Tuning a minibinder against a Halorussus protein

The target is the halobacterial output domain-containing protein from Halorussus, or possibly one domain of it.

Target sequence: MRVSRTALGDDDRISTRIVTAVADAEGIPPTEVTPPLYRVVDPDALNQLFETKWAASEDGPHVSFTYCGYEVTVKGAGDIVVRAADDSDQERVV

Starting minibinder sequence: NNPNEGAFLEISLERKGKVVLLVTVKGKEVKVKLYEYTPEMDEAFEIILKAMGGFPKEQRERIEKLYYELAKQQ

Predicted starting complex, target first:
Amino acid sequence: MRVSRTALGDDDRISTRIVTAVADAEGIPPTEVTPPLYRVVDPDALNQLFETKWAASEDGPHVSFTYCGYEVTVKGAGDIVVRAADDSDQERVV
Amino acid sequence: NNPNEGAFLEISLERKGKVVLLVTVKGKEVKVKLYEYTPEMDEAFEIILKAMGGFPKEQRERIEKLYYELAKQQ
């Protein structure tokens, strides 16, 4: 489930926001997320990619990868979507 | 050993709502599709390549070779 939309009011780097979003999906503190993100993607380069002119508008880079059993997607505006591999109907609003 | 065997990473660059570059790694397989090339893309590609630092050197070198071969064809 869970689309983690912590971007509002949050100025953290893309790399930090990915780890935070995964931690939220897992229900654990970010410091407990394993493996570290650099095992999959270079966090500095990822942050740099979203600082290029390619990210200047609604276009820009799109990054998708598997991390901690989640499908993580990062879009050019810096929006982060985290989806568990176990399917779709987990987002309930009460 | 390749700890990223079976791993998945996909990065694309878009311009005006269209994909111009797609880089995919899935396990040991790599793909590069270059739909529209401009020299400014080289800088972004090098950043993409650095972002793949968690993947084995073999996959990164293959992607680099493919990208620049395709870029020369443009």
């Amino acid at each position: 489930m869970r689309v983690s939309r912590t971007a509002l009011g949050d100025d953290d780097r893309i790399s930090t926001r990915i780890v935070t979003a995964v931690a939220d999906a897992e229900g654990i503190p970010p410091t407990e997320v394993t493996p570290p993100l650099y095992r999959v993607v270079d966090p500095d380069a990822l942050n740099q990619l979203f600082e290029t002119k390619w990210a200047a508008s609604e276009d820009g880079p799109h990054v998708s990868f598997t991390y901690c059993g989640y499908e993580v997607t990062v879009k050019g505006a810096g929006d982060i979507v985290v989806r568990a591999a176990d399917d779709s109907d987990q987002e309930r609003v009460v | 050993n390749n700890p990223n065997e079976g791993a998945f990473l996909e990065i694309s660059l878009e311009r005006k709502g269209k994909v111009v570059l797609l880089v995919t790694v899935k396990g040991k397989e790599v793909k590069v599709k270059l739909y529209e090339y401009t020299p400014e893309m080289d800088e972004a590609f090098e950043i993409i390549l650095k972002a793949m630092g968690g993947f084995p050197k073999e996959q990164r070198e293959r992607i680099e070779k493919l990208y620049y071969e395709l870029a020369k064809q443009q």

All structures and binding effects here are model predictions, so experiments might show something different.

The first variant changes the binder's first strand, with S to N at position 12 and E to D at position 14. S12 makes a backbone hydrogen bond with target H62, while E14 bonds to the backbone of target G60, touches H62 and lies near the like-charged D59. Should this variant bind worse than its parent, the best design so far?

Yes, it is predicted to bind worse. N12 keeps its backbone bond, and D14 touches target D59 and still hydrogen-bonds to H62, but the G60 bond is gone. Poorer strand pairing may be the cost, though neither replacement is isolated.

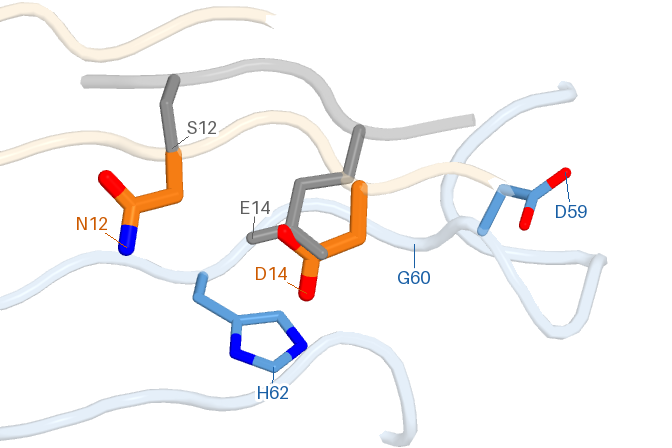
S to N at position 12 and E to D at position 14 near target D59, G60 and H62, with old side chains gray, new ones orange and target residues blue. Here and below, any dashes link polar atoms that lie close in one sampled model; some don't hold up in repeat predictions, and the text doesn't count them.

What is the verdict on S to R at position 12 with L to S at position 13? In the parent, S12 pairs with target H62, and L13 rests against target W54 and P61.

Unfavorable: predicted binding is much weaker. R12 adds contact with target H62, but S13 touches only W54, and binder R15 leaves that ring. A small polar serine probably cannot replace leucine's nonpolar cover, although the arginine may contribute too.

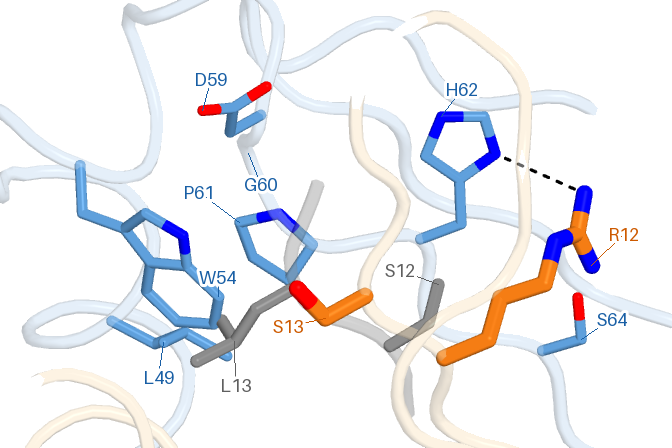
S to R at position 12 and L to S at position 13, near target W54, P61 and H62.

Binder F8 lies against target S64, and binder R15 against target W54. Is F to V at position 8, together with R to I at position 15, likely to strengthen binding?

No, the pair is predicted to weaken it. V8 forms a backbone bond with target T66 and I15 still meets W54, but binder V20 and M41 lose that tryptophan as E40 gains it. Disturbed packing around the ring may outweigh the new bond.

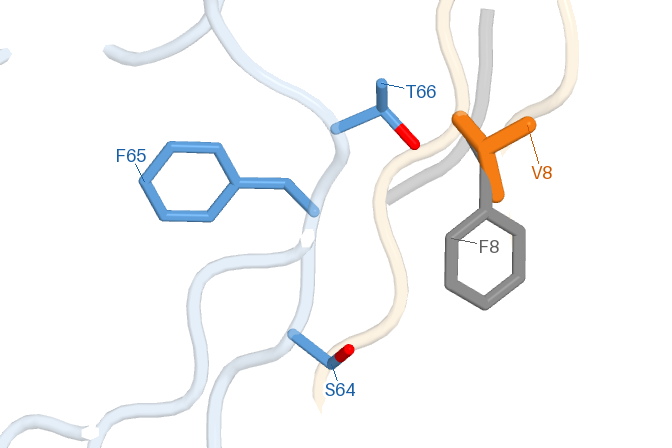
F to V at position 8, beside target S64, F65 and T66.

Is binding tighter or looser after R to G at position 15 and K to M at position 50? The parent's R15 touches target W54, and K50, in its first helix, touches target A45.

Far looser, by prediction, and the binder cannot be placed reliably on the target. Glycine removes a side chain and tends to destabilize strands, which is a plausible cause, but there are no dependable contacts to check.

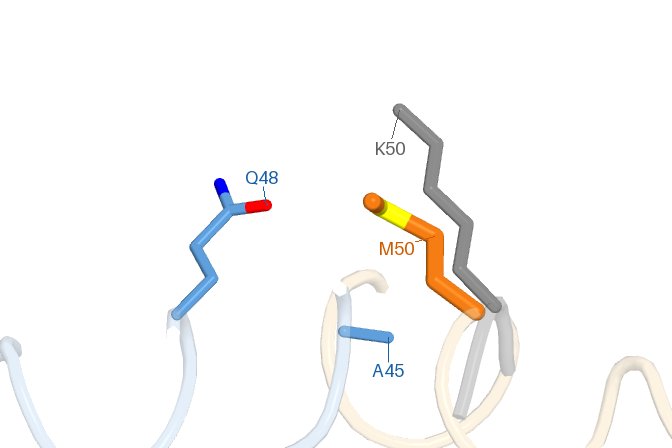
K to M at position 50, with target A45 and Q48.

Next come S to T at position 12 and I to L at position 47. Binder S12 pairs with target H62, while I47 sits against A45, Q48 and L49 on a target helix. Does this weaken or strengthen the grip?

It weakens the modelled grip. T12 keeps the backbone bond, but L47 reaches only target Q48 and L49, and binder L9 loses target V41. Side-chain shape may matter here even when the chemistry is similar.

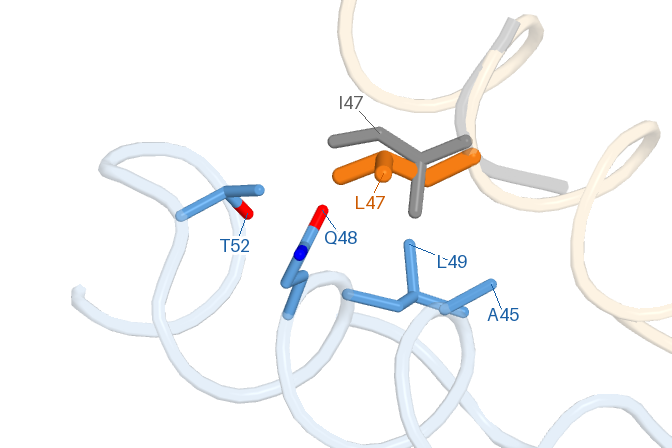
I to L at position 47, facing target A45, Q48, L49 and T52.

G54, in a binder loop, only grazes target Y38, R39 and V40. Should G to P at position 54 bind worse than the parent?

No, it is expected to bind better, and this variant becomes the parent. P54 has no persistent target contact here, while binder A51 gains target A45 and binder F8 loses target S64. These contacts explain little, but proline restricts the backbone and may hold the loop in a useful shape.

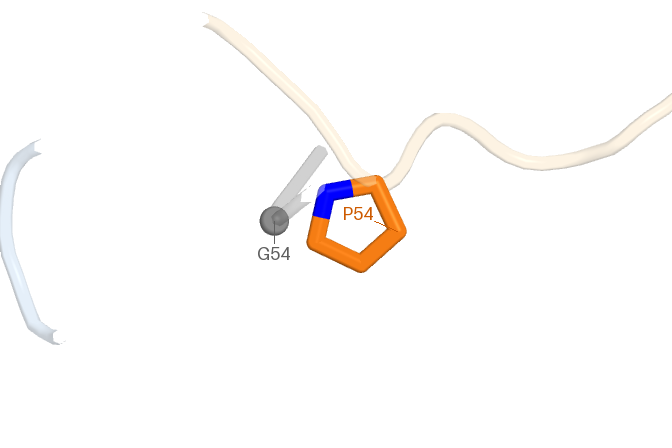
G to P at position 54, with the old binder laid onto the new pose and no target residue near enough to draw.

How do E to D at position 40 and I to M at position 47 fare? In this parent, E40 touches target K53 and W54, and I47 touches target Q48 and L49.

Unfavorably, with weaker predicted binding. D40 has no lasting contact, while M47 keeps both neighbors and adds target T52. Binder F8 and P54 gain contacts, but L9 loses target V41 and E14 loses its bond to target G60. The flexible methionine may seat the helix differently, though the blame cannot be divided.

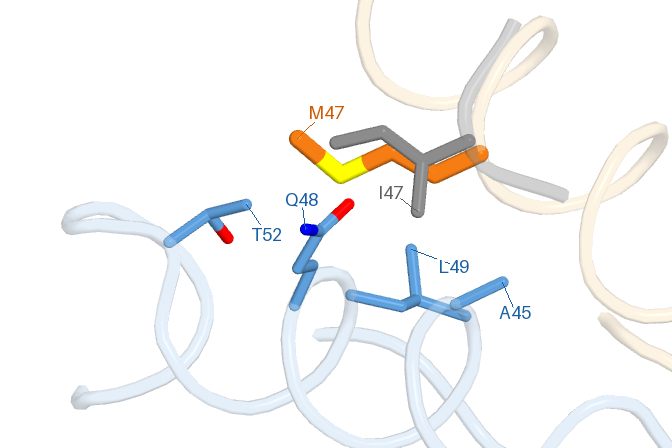
I to M at position 47, facing target A45, Q48, L49 and T52.

Is E to F at position 14 likely to strengthen binding? The parent's glutamate lies against target H62 and shares a backbone bond with G60.

No, the prediction is neutral, and the parent stays. F14 lies against target D59 and H62 without the G60 bond. Ring packing and the removal of a negative charge near D59 may roughly repay that loss.

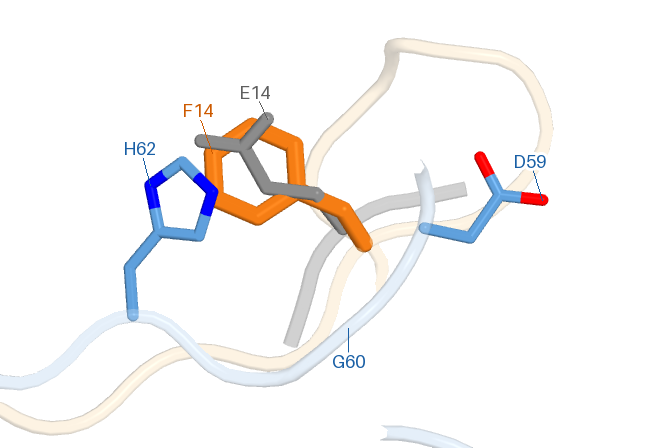
E to F at position 14, beside target D59, G60 and H62.

Binder L9 nestles against target V41 and F65, and the backbone of binder G17 hydrogen-bonds to target D59. Is binding tighter or looser after L to K at position 9 and G to S at position 17?

Much looser in the model, with no trustworthy bound arrangement. Burying a charge among nonpolar side chains is a likely cause, although serine could also strain the loop.

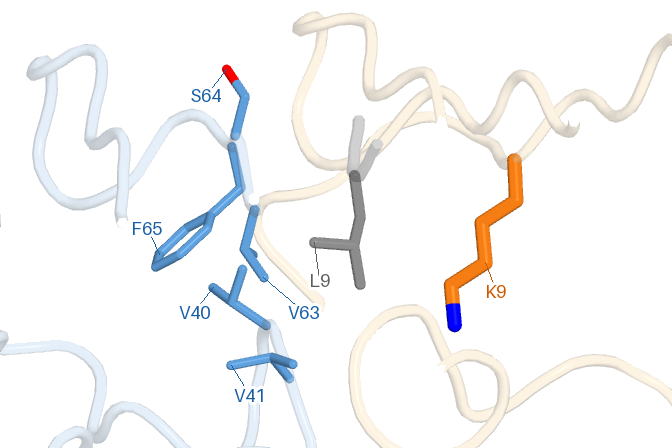
L to K at position 9, with the variant laid onto the parent's pose near target V41, V63 and F65.

K28 sits in a binder loop with no regular target partner. Does K to N at position 28 weaken or strengthen the grip?

Neither: the computed grip is essentially unchanged, and the replacement is not kept. N28 also stays clear of the target, which probably explains the indifference, despite some reshuffled contacts along the binder's first strand.

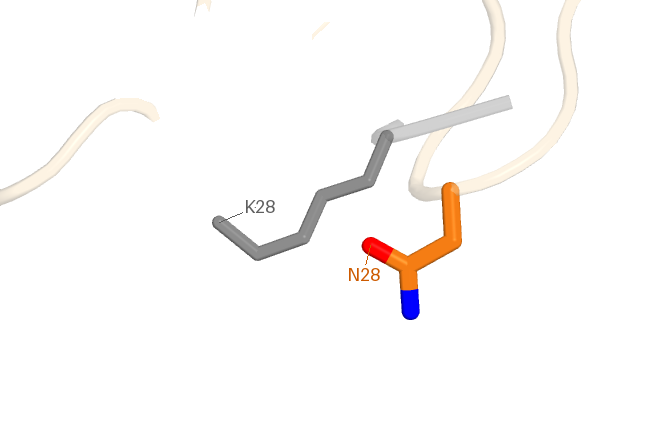
K to N at position 28, with the old binder laid onto the new pose and no target residue near enough to draw.

Now E to F at position 14 is combined with K to E at position 26. Binder E14 meets target G60 and H62, whereas K26, on the second strand, has no stable target contact. Should this variant bind worse than the parent?

No, it is predicted to bind better, and both replacements carry forward. F14 again meets target D59 and H62, and E26 stays off the interface. Binder E40 gains a salt bridge to target K53 and binder F8 settles on target S64 and F65, while some other contacts lapse. Since F14 alone is neutral, E26 appears to tip the balance, perhaps through overall charge, but it is not tested without F14.

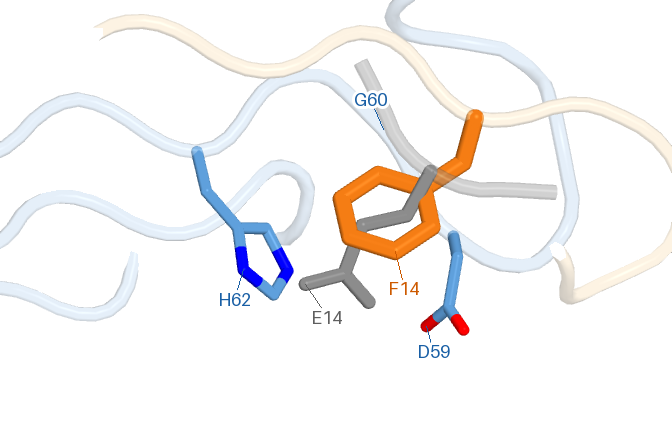
E to F at position 14 in the paired variant, with target D59, G60 and H62.

What is the verdict on K to D at position 16 with M to F at position 52? Neither the loop lysine nor the helix methionine steadily touches the target in the new parent.

Strongly unfavorable: modelled binding is far weaker. D16 lies near the like-charged target D59, and F52 presses on target V40, V41 and F65. The binder shifts, pairing S12 with target S64 and F14 with target H62. Repulsion, crowding or both may push the strand out of register.

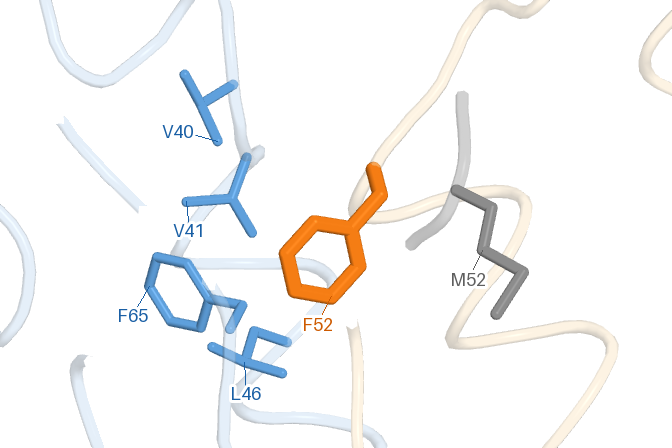
M to F at position 52, among target V40, V41, L46 and F65.

Binder A51 makes a backbone hydrogen bond with target D42. Is A to Y at position 51 likely to strengthen binding?

No, it is expected to weaken it greatly. Y51 keeps the bond and reaches target V41, L46 and V63, but binder L9 loses both V41 and F65. The large ring seems to win its contacts by displacing the leucine from its nonpolar patch.

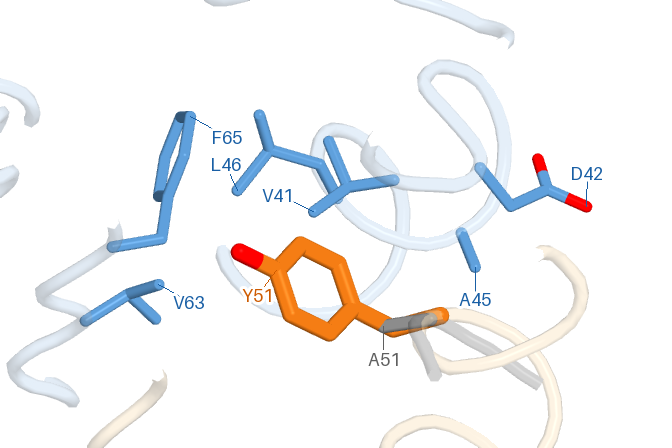
A to Y at position 51, among target V41, D42, L46, V63 and F65.

Is binding tighter or looser after E to D at position 40 and Q to H at position 59? Binder E40 forms the salt bridge with target K53, while Q59, on the second helix, has no consistent contact.

Neither, really, according to the prediction, so the parent stays. D40 touches target K53 and preserves the bridge, and H59 remains uninvolved. In this parent, the shorter acid apparently serves as well.

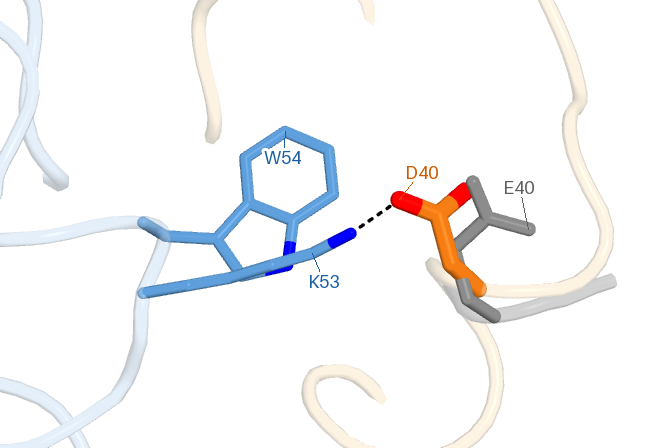
E to D at position 40, near target K53 and W54.

Binder I11 rests on target V63, midway along the paired strands. Does I to D at position 11 weaken or strengthen the grip?

It sharply weakens the predicted grip, leaving no dependable placement on the target. Aspartate probably fails on two counts, putting a charge against a nonpolar surface and suiting a strand poorly.

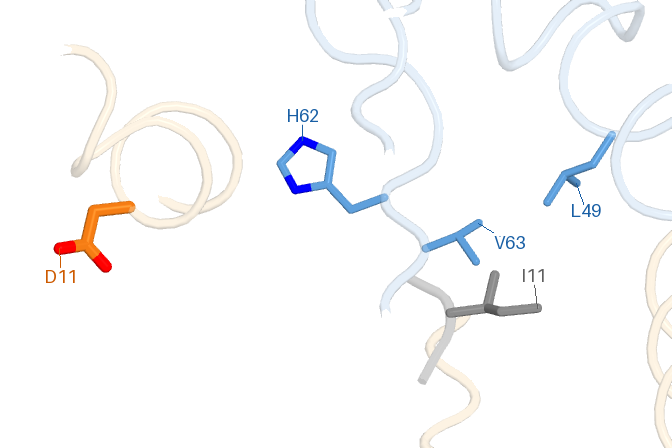
I to D at position 11, with the variant laid onto the parent's pose near target L49, H62 and V63.

Binder E10 pairs with target S64 through their backbones. Should E to I at position 10 bind worse than the parent?

Yes, far worse in the model. The binder shifts, I10 has no steady partner, and binder F8 and I11 lose their packing on the target strand. Isoleucine could in principle make the same backbone bond, so the contacts do not explain why the binder moves.

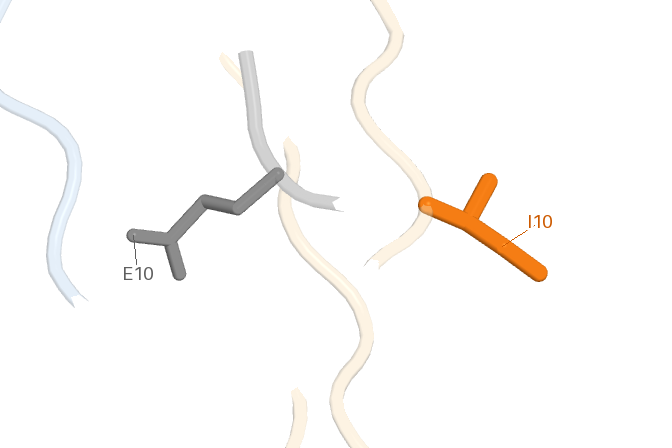
E to I at position 10, with the old binder laid onto the new pose and no target residue near enough to draw.

How do L to A at position 9 and A to G at position 51 fare together? Binder L9 covers target V41 and F65, and binder A51 bonds to the backbone of target D42.

Very unfavorably, with much weaker computed binding. In a shifted pose, A9 keeps target F65 and bonds to the V40 backbone, while G51 merely brushes D42 and A45. Binder F8's packing and E40's salt bridge also vanish. The smaller residues probably underfill the interface, and glycine may loosen the helix.

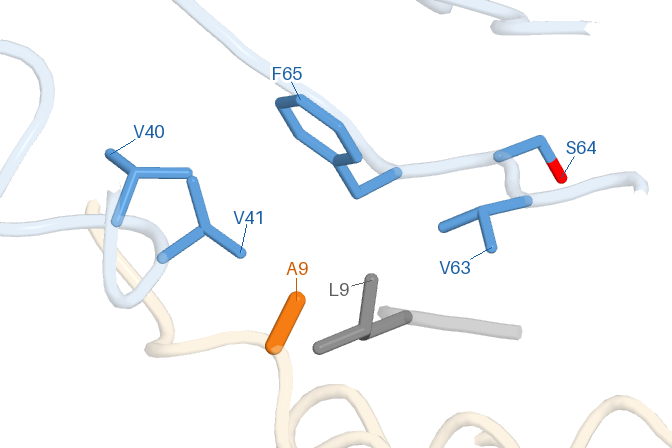
L to A at position 9, near target V40, V41 and F65.

Binder loop residues K28 and P56 have no sustained target contact. Is K to N at position 28 with P to S at position 56 likely to strengthen binding?

No, it is predicted to be neutral, and the parent stays. Binder I48 regains target L49, but neither new residue engages the target, which is probably why little changes.

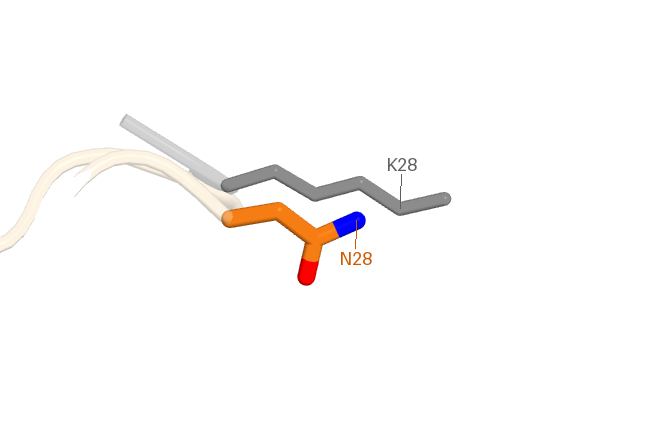
K to N at position 28, with no target residue near enough to draw.

The best design overall carries E to F at position 14, K to E at position 26 and G to P at position 54. It is predicted to bind better than the start, with a confidently modelled interface.

Final sequence: NNPNEGAFLEISLFRKGKVVLLVTVEGKEVKVKLYEYTPEMDEAFEIILKAMGPFPKEQRERIEKLYYELAKQQ

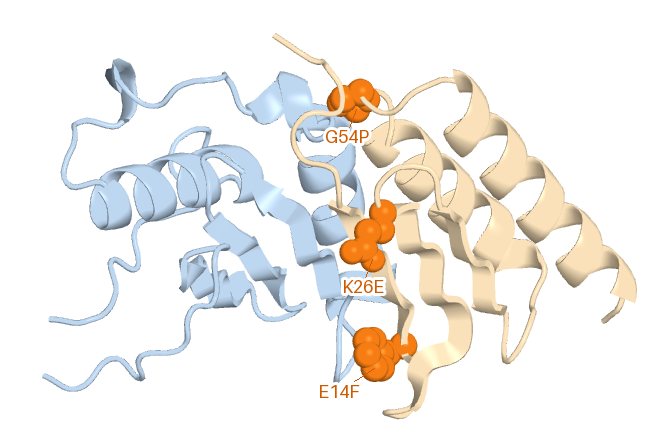
The whole final complex, with the target pale blue, the binder pale orange and side chains that differ from the start as orange spheres.

The predictions favor a binder strand that pairs with the target's strand, with the backbones of binder F8, E10 and S12 bonded to target T66, S64 and H62. The binder side chains in between are best kept nonpolar: L9 on target V41 and F65, I11 on V63, and L13 on W54 and P61. Binder position 14 accepts glutamate or phenylalanine, while position 10 strongly prefers glutamate to isoleucine.

Beside that strand, the favored design surrounds target W54 with nonpolar V20, M41 and A44, offers target K53 an acid at position 40, and sets I47 against target A45, Q48 and L49. It keeps a small alanine at position 51, bonded to target D42, and a proline at 54, which in the final model rests on target R39, V40 and V41. Binder E26 appears to help indirectly, at least alongside F14.

The predictions argue against charged or undersized residues on the strand's nonpolar face, and against a bulky ring at binder position 51. With less certainty, because these replacements come in pairs, they also discourage glycine at 15 or 51, an acid at 16, leucine or methionine at 47, and phenylalanine at 52.